Biochemist: Our target is a replication initiator A N-terminal domain-containing protein from Eubacteriales, possibly just one domain of it, and the binder is a nanobody.

Target sequence: MAFNYFYGKQADLYGFVRVPKLLMTEKMFDPISIDAKLLYGLLIDRMSMAKKNDWIDEENRVYVLYPIAEIQEDMGVSKKKAIACLADLEKFGLVEKKVRGLGLPNLLYIKNVTSAFN

Starting nanobody: EVQLVESGGGVVQPGGSLRLSCAASGFTFSDYSMSWVRQAPGKGPEWVSSIGKSGKWKLYADSVKGRFTISRDNSKNTLYLQMNSLRPEDTALYYCARDNISYDSSRLDYSSQGTLVTVSS

Folding the sequences together gives this model.
């Protein structure tokens, strides 16, 4: 199979995973792996859809539902790697996980990376 | 006075199908995510599936994924669970629950009754 050139404004039709530039440029984020930074971008994408998905808790905080299996599929990684990426973001404080029991999906609360610079 | 009344349980053979219904009253149904939880004899409660307020997102436990389908009809205040390819390990009392998603005090509000599903040959 061969890939084609872009013609005209075809690049404008692409969807993107938007990893905040601050994660890539600021030295304070160097301990976060590249894979975990990609996961943060995927989480931001899910959070931007939170209004459509009604992912707002009773206290008006936005949460994300993102099972490990879906992270594996979207990133093309093993279960162990997906868990490790999420754990890296938790350790750094960019994600807070709320466990609810019964095997219910965890609530993921995404922290705003720009709040480190206010 | 949240009220949730399940129906549609029964006895089926392995490989069979059932459709569970949950009639909701006493609250604005369309304002809440909903879940199905089951409890097998001698075991603790196990989450089965959840659906968002408008039905736009759905999640399933790994053990039922591909076999069960959750749905809701907000105009009828009713939650559904279509169960296909039933196995003996699906035998349980099935409860629907209103999901109160809260940072501080998240909880499920269950009915007390449930509907029994028995899968046996």
């Amino acid at each position: 199979m061969a890939f084609n050139y872009f013609y005209g404004k075809q690049a404008d039709l692409y969807g993107f995973v938007r990893v905040p530039k601050l994660l890539m440029t600021e030295k304070m984020f160097d301990p976060i792996s590249i894979d975990a930074k990609l996961l943060y971008g995927l989480l931001i994408d899910r959070m931007s859809m939170a209004k459509k998905n009604d992912w707002i808790d009773e206290e008006n905080r936005v949460y994300v539902l993102y099972p490990i299996a879906e992270i594996q599929e979207d990133m093309g990684v093993s279960k162990k790697k997906a868990i490790a990426c999420l754990a890296d973001l938790e350790k750094f404080g960019l994600v807070e996980k709320k466990v609810r029991g019964l095997g219910l999906p965890n609530l993921l609360y995404i922290k705003n990376v720009t709040s480190a610079f206010n | 006075e949240v009220q949730l009344v399940e129906s549609g349980g029964g006895v089926v053979q392995p490989g069979g199908s059932l459709r569970l219904s949950c009639a909701a009253s006493g609250f604005t149904f369309s304002d809440y995510s909903m879940s199905w939880v089951r409890q097998a004899p001698g075991k603790g409660p196990e989450w089965v599936s959840s659906i968002g307020k408008s039905g736009k997102w759905k999640l399933y436990a790994d053990s039922v994924k591909g076999r069960f389908t959750i749905s809701r009809d907000n105009s009828k205040n009713t939650l559904y669970l279509q169960m296909n390819s039933l196995r003996p390990e699906d035998t349980a009392l099935y409860y629907c629950a209103r999901d109160n998603i809260s940072y501080d005090s998240s909880r499920l509000d269950y009915s007390s009754q449930g509907t029994l599903v028995t899968v046996s040959s």

Where is the site?

Structural biologist: It spans target residues from K52 to E70, including an acidic loop, and from E96 to Y109, where two strands flank another loop. Numbering is sequential along each chain, with no antibody scheme. All structures and binding outcomes here are computed rather than measured.

Biochemist: With the starting nanobody as our reference, can D99→P with S106→H, both in CDR3, be regarded as beneficial?

Structural biologist: No, the pair is predicted to be highly detrimental. In the reference, binder D99 forms a salt bridge with target R100, and binder S106 rests against that arginine. This design has no reliable placement. Proline removes the charge and restricts the backbone, but its effect cannot be separated from histidine's.

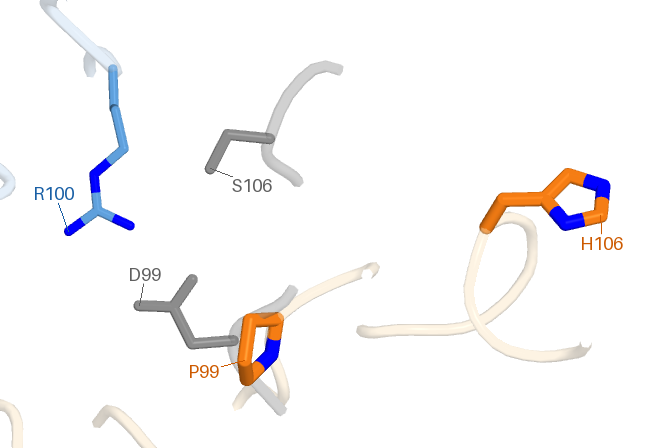
D99→P and S106→H overlaid on the earlier pose near target R100, with old side chains gray, new ones orange and target residues blue. Each close-up shows one of several predicted models, with close polar atoms joined by dashes; the text goes by what most predictions agree on, which may be fewer bonds.

Biochemist: What's the binding outcome of S102→H, also in CDR3?

Structural biologist: A large predicted reduction. The serine hydrogen-bonds to target E59, whereas histidine leaves the binding geometry uncertain. A ring may be too bulky where a small hydroxyl fits.

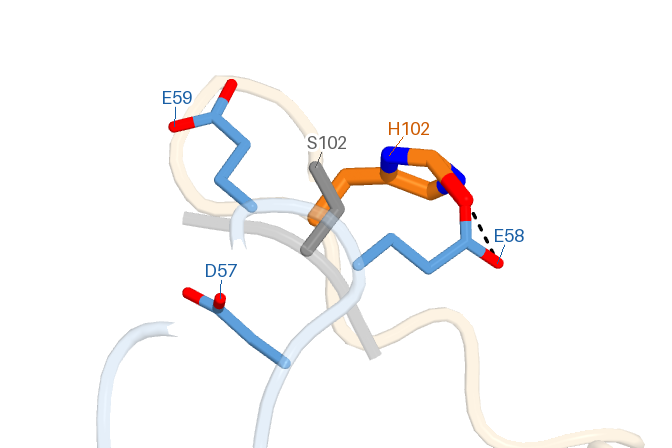
S102→H beside target D57, E58 and E59.

Biochemist: Predict the consequence of K53→M, W57→N and L59→I, in and beside CDR2.

Structural biologist: Probably much weaker engagement. Binder K53 ordinarily touches target D54, and binder L59 meets target L65, P67 and P105. Binder W57 lies against target N53, W55 and L65, hydrogen-bonding to the N53 backbone. No dependable complex emerges afterward. Losing tryptophan's broad surface is plausibly costly, though no substitution is isolated.

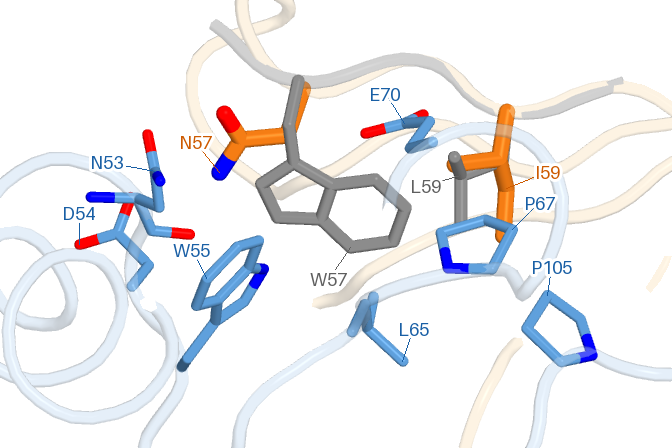
W57→N and L59→I overlaid on the earlier pose near target N53, W55, L65, P67 and P105.

Biochemist: Can D99→Y, Y103→D and L108→Y together help engagement?

Structural biologist: No, they are predicted to harm it greatly, leaving the pose unresolved. Binder Y103 normally contacts target R61, E96, K98 and Y109, hydrogen-bonding to E96 and, through backbone, to E59. Binder L108 touches target L104. Aspartate might repel the nearby acids, and position 99 also gives up the charge behind its salt bridge.

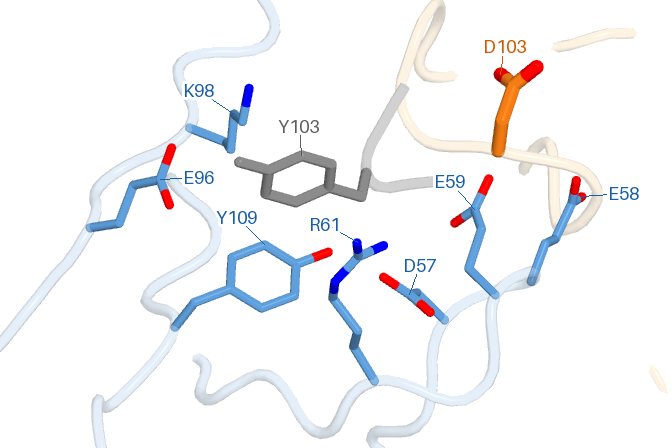
Y103→D overlaid on the earlier pose among target E59, R61, E96, K98 and Y109.

Biochemist: What's the outcome of I101→R alone?

Structural biologist: A large reduction in modelled binding. This CDR3 isoleucine nestles against target D57, Y63 and L107, with a backbone-to-backbone hydrogen bond to E58. Arginine yields no trustworthy arrangement, suggesting that nonpolar fit matters more here than complementing the neighboring acids.

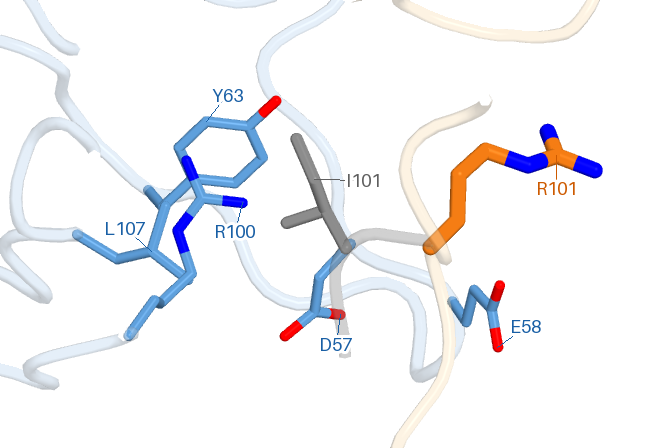
I101→R overlaid on the earlier pose near target D57, E58, Y63 and L107.

Biochemist: What do you predict for S102→N?

Structural biologist: Probably far weaker engagement. Asparagine could in principle replace serine's hydrogen bond to target E59, yet the design finds no convincing position. Together with the histidine result, this suggests tight limits on size or geometry.

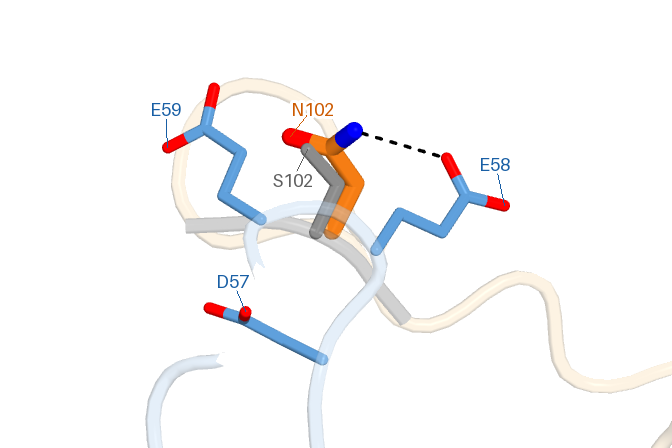
S102→N beside target D57, E58 and E59.

Biochemist: Can S33→H in CDR1, with K56→R in CDR2, be considered beneficial?

Structural biologist: Yes, the prediction improves, and this design becomes the reference. Binder S33 only grazes target Y63, while histidine hydrogen-bonds to it, contacts target D54 and bonds to that residue's backbone. Binder R56 touches target K52 as the lysine does, despite their like charges, and binder W47 gains packing against target L102. Histidine's longer reach is an attractive explanation, but the gain belongs to the pair.

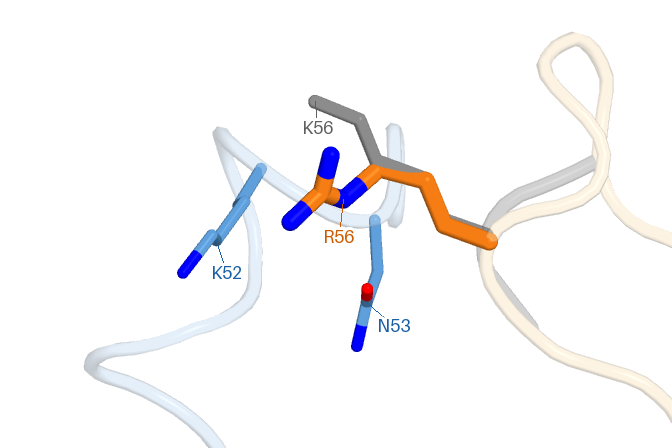
K56→R beside target K52 and N53.

Biochemist: What's the binding outcome of N100→I in CDR3?

Structural biologist: A predicted improvement, so it joins the reference. Asparagine scarcely reaches target E58, whereas isoleucine settles against it, perhaps using the glutamate's nonpolar stem. Binder Y103 also gains a backbone hydrogen bond with target K98.

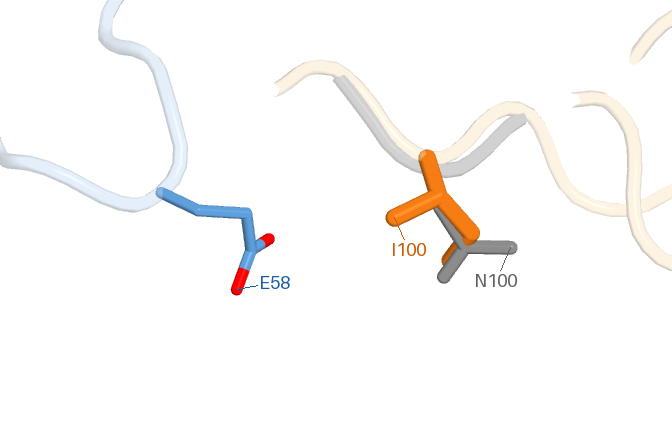
N100→I beside target E58.

Biochemist: Predict the consequence of D99→S, I101→V and S102→A.

Structural biologist: Probably much weaker engagement, with no settled pose. These smaller side chains remove the charge facing target R100, trim the packing against target D57, Y63 and L107, and delete the hydroxyl facing target E59. Any of those losses could contribute.

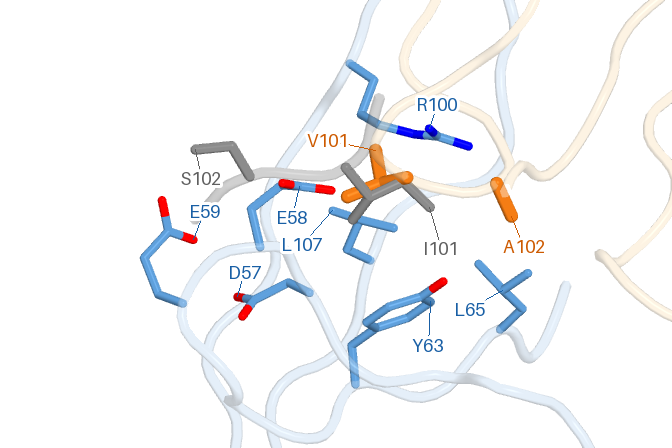
I101→V and S102→A overlaid on the earlier pose near target D57, E58, E59, Y63 and L107.

Biochemist: Are H33→M, K53→D and I100→R beneficial together?

Structural biologist: No, they are computed to be strongly detrimental, and the binder cannot be placed reliably. Methionine cannot reproduce histidine's hydrogen bonds to target D54 and Y63, aspartate brings a like charge toward D54, and arginine replaces the isoleucine lying against target E58. Their separate costs are unknown.

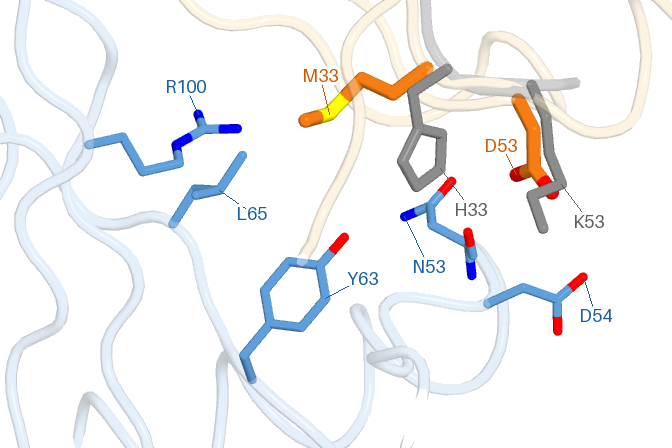
H33→M and K53→D near target N53, D54 and Y63.

Biochemist: What happens to binding with I100→N and D104→P?

Structural biologist: A large predicted reduction. Binder I100 touches target E58, while binder D104 has no consistent partner, and the new design has no credible pose. Since the earlier reference with N100 differs only at position 104, proline is implicated, possibly through distortion of CDR3.

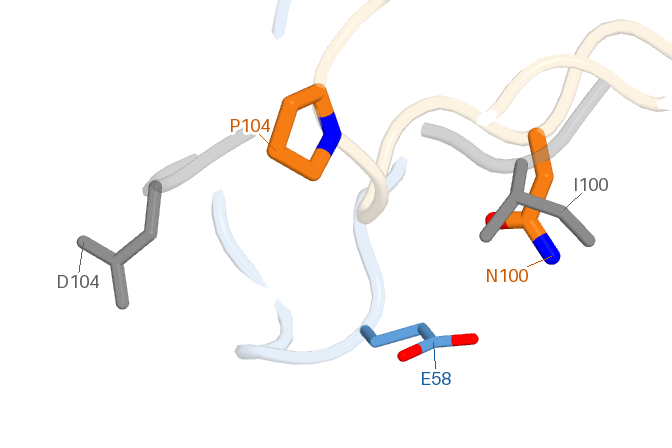
I100→N and D104→P with target E58.

Biochemist: What consequence do you expect from L59→F?

Structural biologist: Probably far weaker engagement. Phenylalanine keeps target L65 and P67 but trades P105 for W55. Binder W57 picks up target M49 while losing L65 and its hydrogen bond to N53, and binder R56 loses its packing against target K52. The larger ring seems to displace its neighbors.

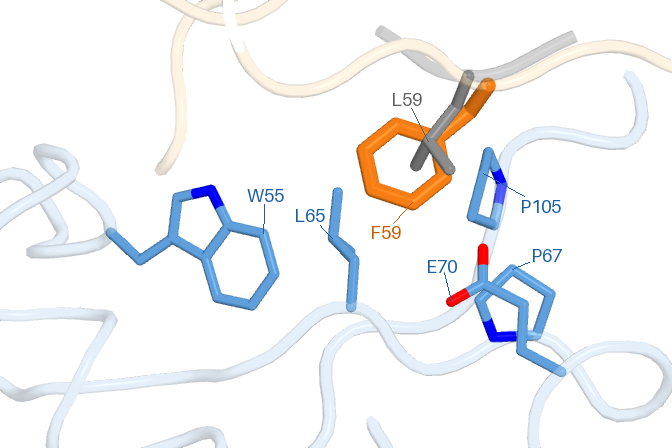
L59→F among target W55, L65, P67 and P105.

Biochemist: Can R56→S be regarded as beneficial?

Structural biologist: No, it is predicted to be very detrimental. In the current reference, arginine lies along target K52 and hydrogen-bonds to its backbone. With serine, the complex is poorly defined. Lysine also reaches K52, so length probably matters.

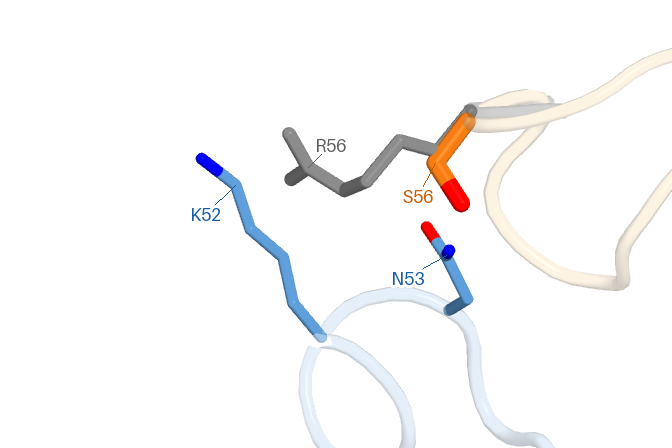
R56→S overlaid on the earlier pose beside target K52 and N53.

Biochemist: What's the binding outcome of S106→R?

Structural biologist: A large computed reduction. Arginine retains the contact with target R100 and adds a hydrogen bond to its backbone. However, binder W47 loses packing against target L102, and binder R56 loses its bond to target K52. Crowding or charge repulsion may contribute, but the contacts do not fully explain such a drop.

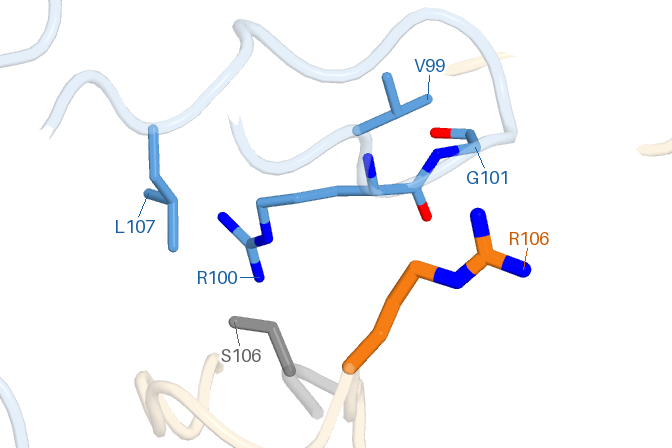
S106→R near target V99, R100, G101 and L107.

Biochemist: Predict the consequence of K53→S, D99→E and D104→H.

Structural biologist: Probably stronger engagement, making this the reference. Serine hydrogen-bonds to target D54 where lysine simply touches it, glutamate preserves the salt bridge to target R100, and histidine gives position 104 a contact with target E59. Binder Y103 gains a backbone hydrogen bond with target D57, while binder S102 loses contact with target E58. Removing an acid near the acidic loop may help, though no substitution earns individual credit.

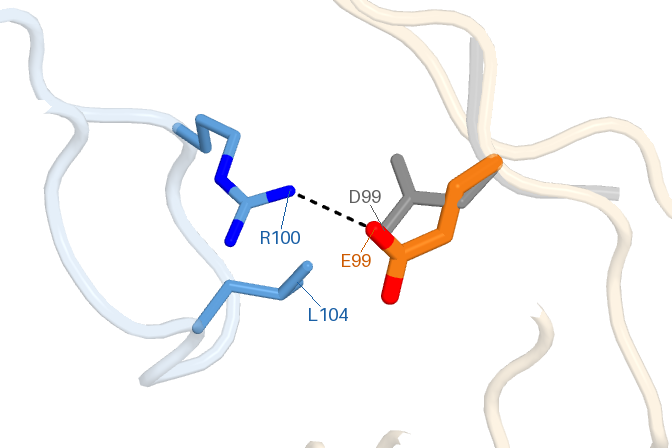
D99→E near target R100 and L104.

Biochemist: Can W57→G with S102→Q benefit engagement?

Structural biologist: No, the prediction is far worse, with no reliable binding arrangement. Glycine removes the ring that meets target N53, W55 and L65, and glutamine replaces the small serine bonded to target E59. Both changes are plausible liabilities.

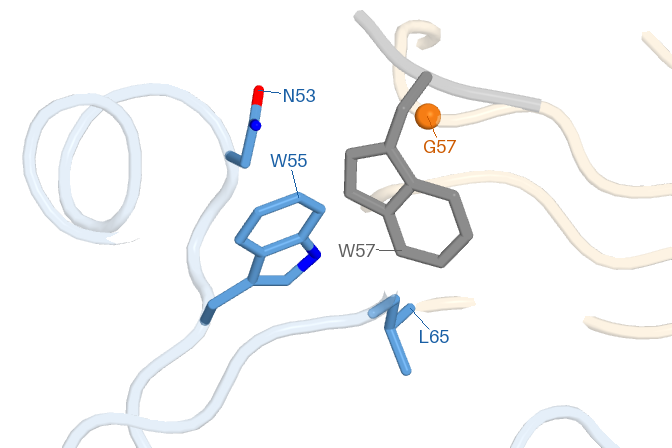
W57→G overlaid on the earlier pose near target N53, W55 and L65.

Biochemist: Which design is best overall?

Structural biologist: The one carrying S33→H, K53→S, K56→R, D99→E, N100→I and D104→H. Its predicted binding is far better than the starting nanobody's, and its interface is modelled with confidence.

Final sequence: EVQLVESGGGVVQPGGSLRLSCAASGFTFSDYHMSWVRQAPGKGPEWVSSIGSSGRWKLYADSVKGRFTISRDNSKNTLYLQMNSLRPEDTALYYCAREIISYHSSRLDYSSQGTLVTVSS

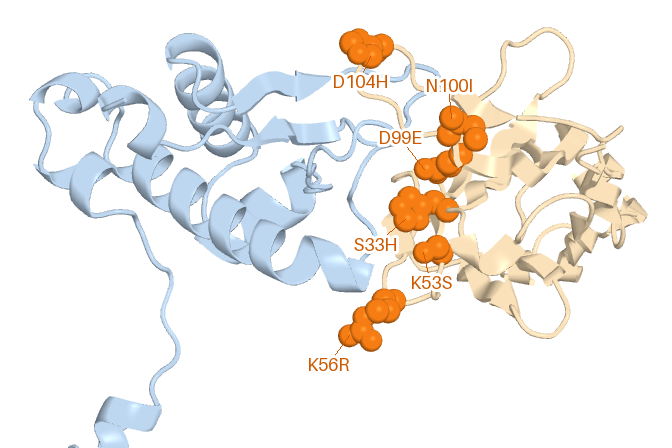
The final complex, with the target pale blue, the binder pale orange and side chains differing from the start as orange spheres.

Biochemist: So what does this target want from a binder?

Structural biologist: In CDR3, the predictions favor an acid at 99 for target R100, isoleucine at 101 against target Y63 and L107, a small hydroxyl at 102 for target E59, and tyrosine at 103 reaching target E96. Isoleucine is also favored at 100, although its contact does not persist in the final model, and histidine at 104 fits beside target E59.

Elsewhere, they favor hydrogen-bonding residues at binder 33 and 53 for target D54, a long side chain at 56, and binder W57 and L59 over the hydrophobic patch around target L65. Framework residues P45 and W47, never varied, hold the target's L102 loop.

They disfavor enlarging binder 102, phenylalanine at 59, serine at 56, proline at 104, and arginine at 101 or 106. Even beside an acidic loop, fit appears to count for more than added positive charge.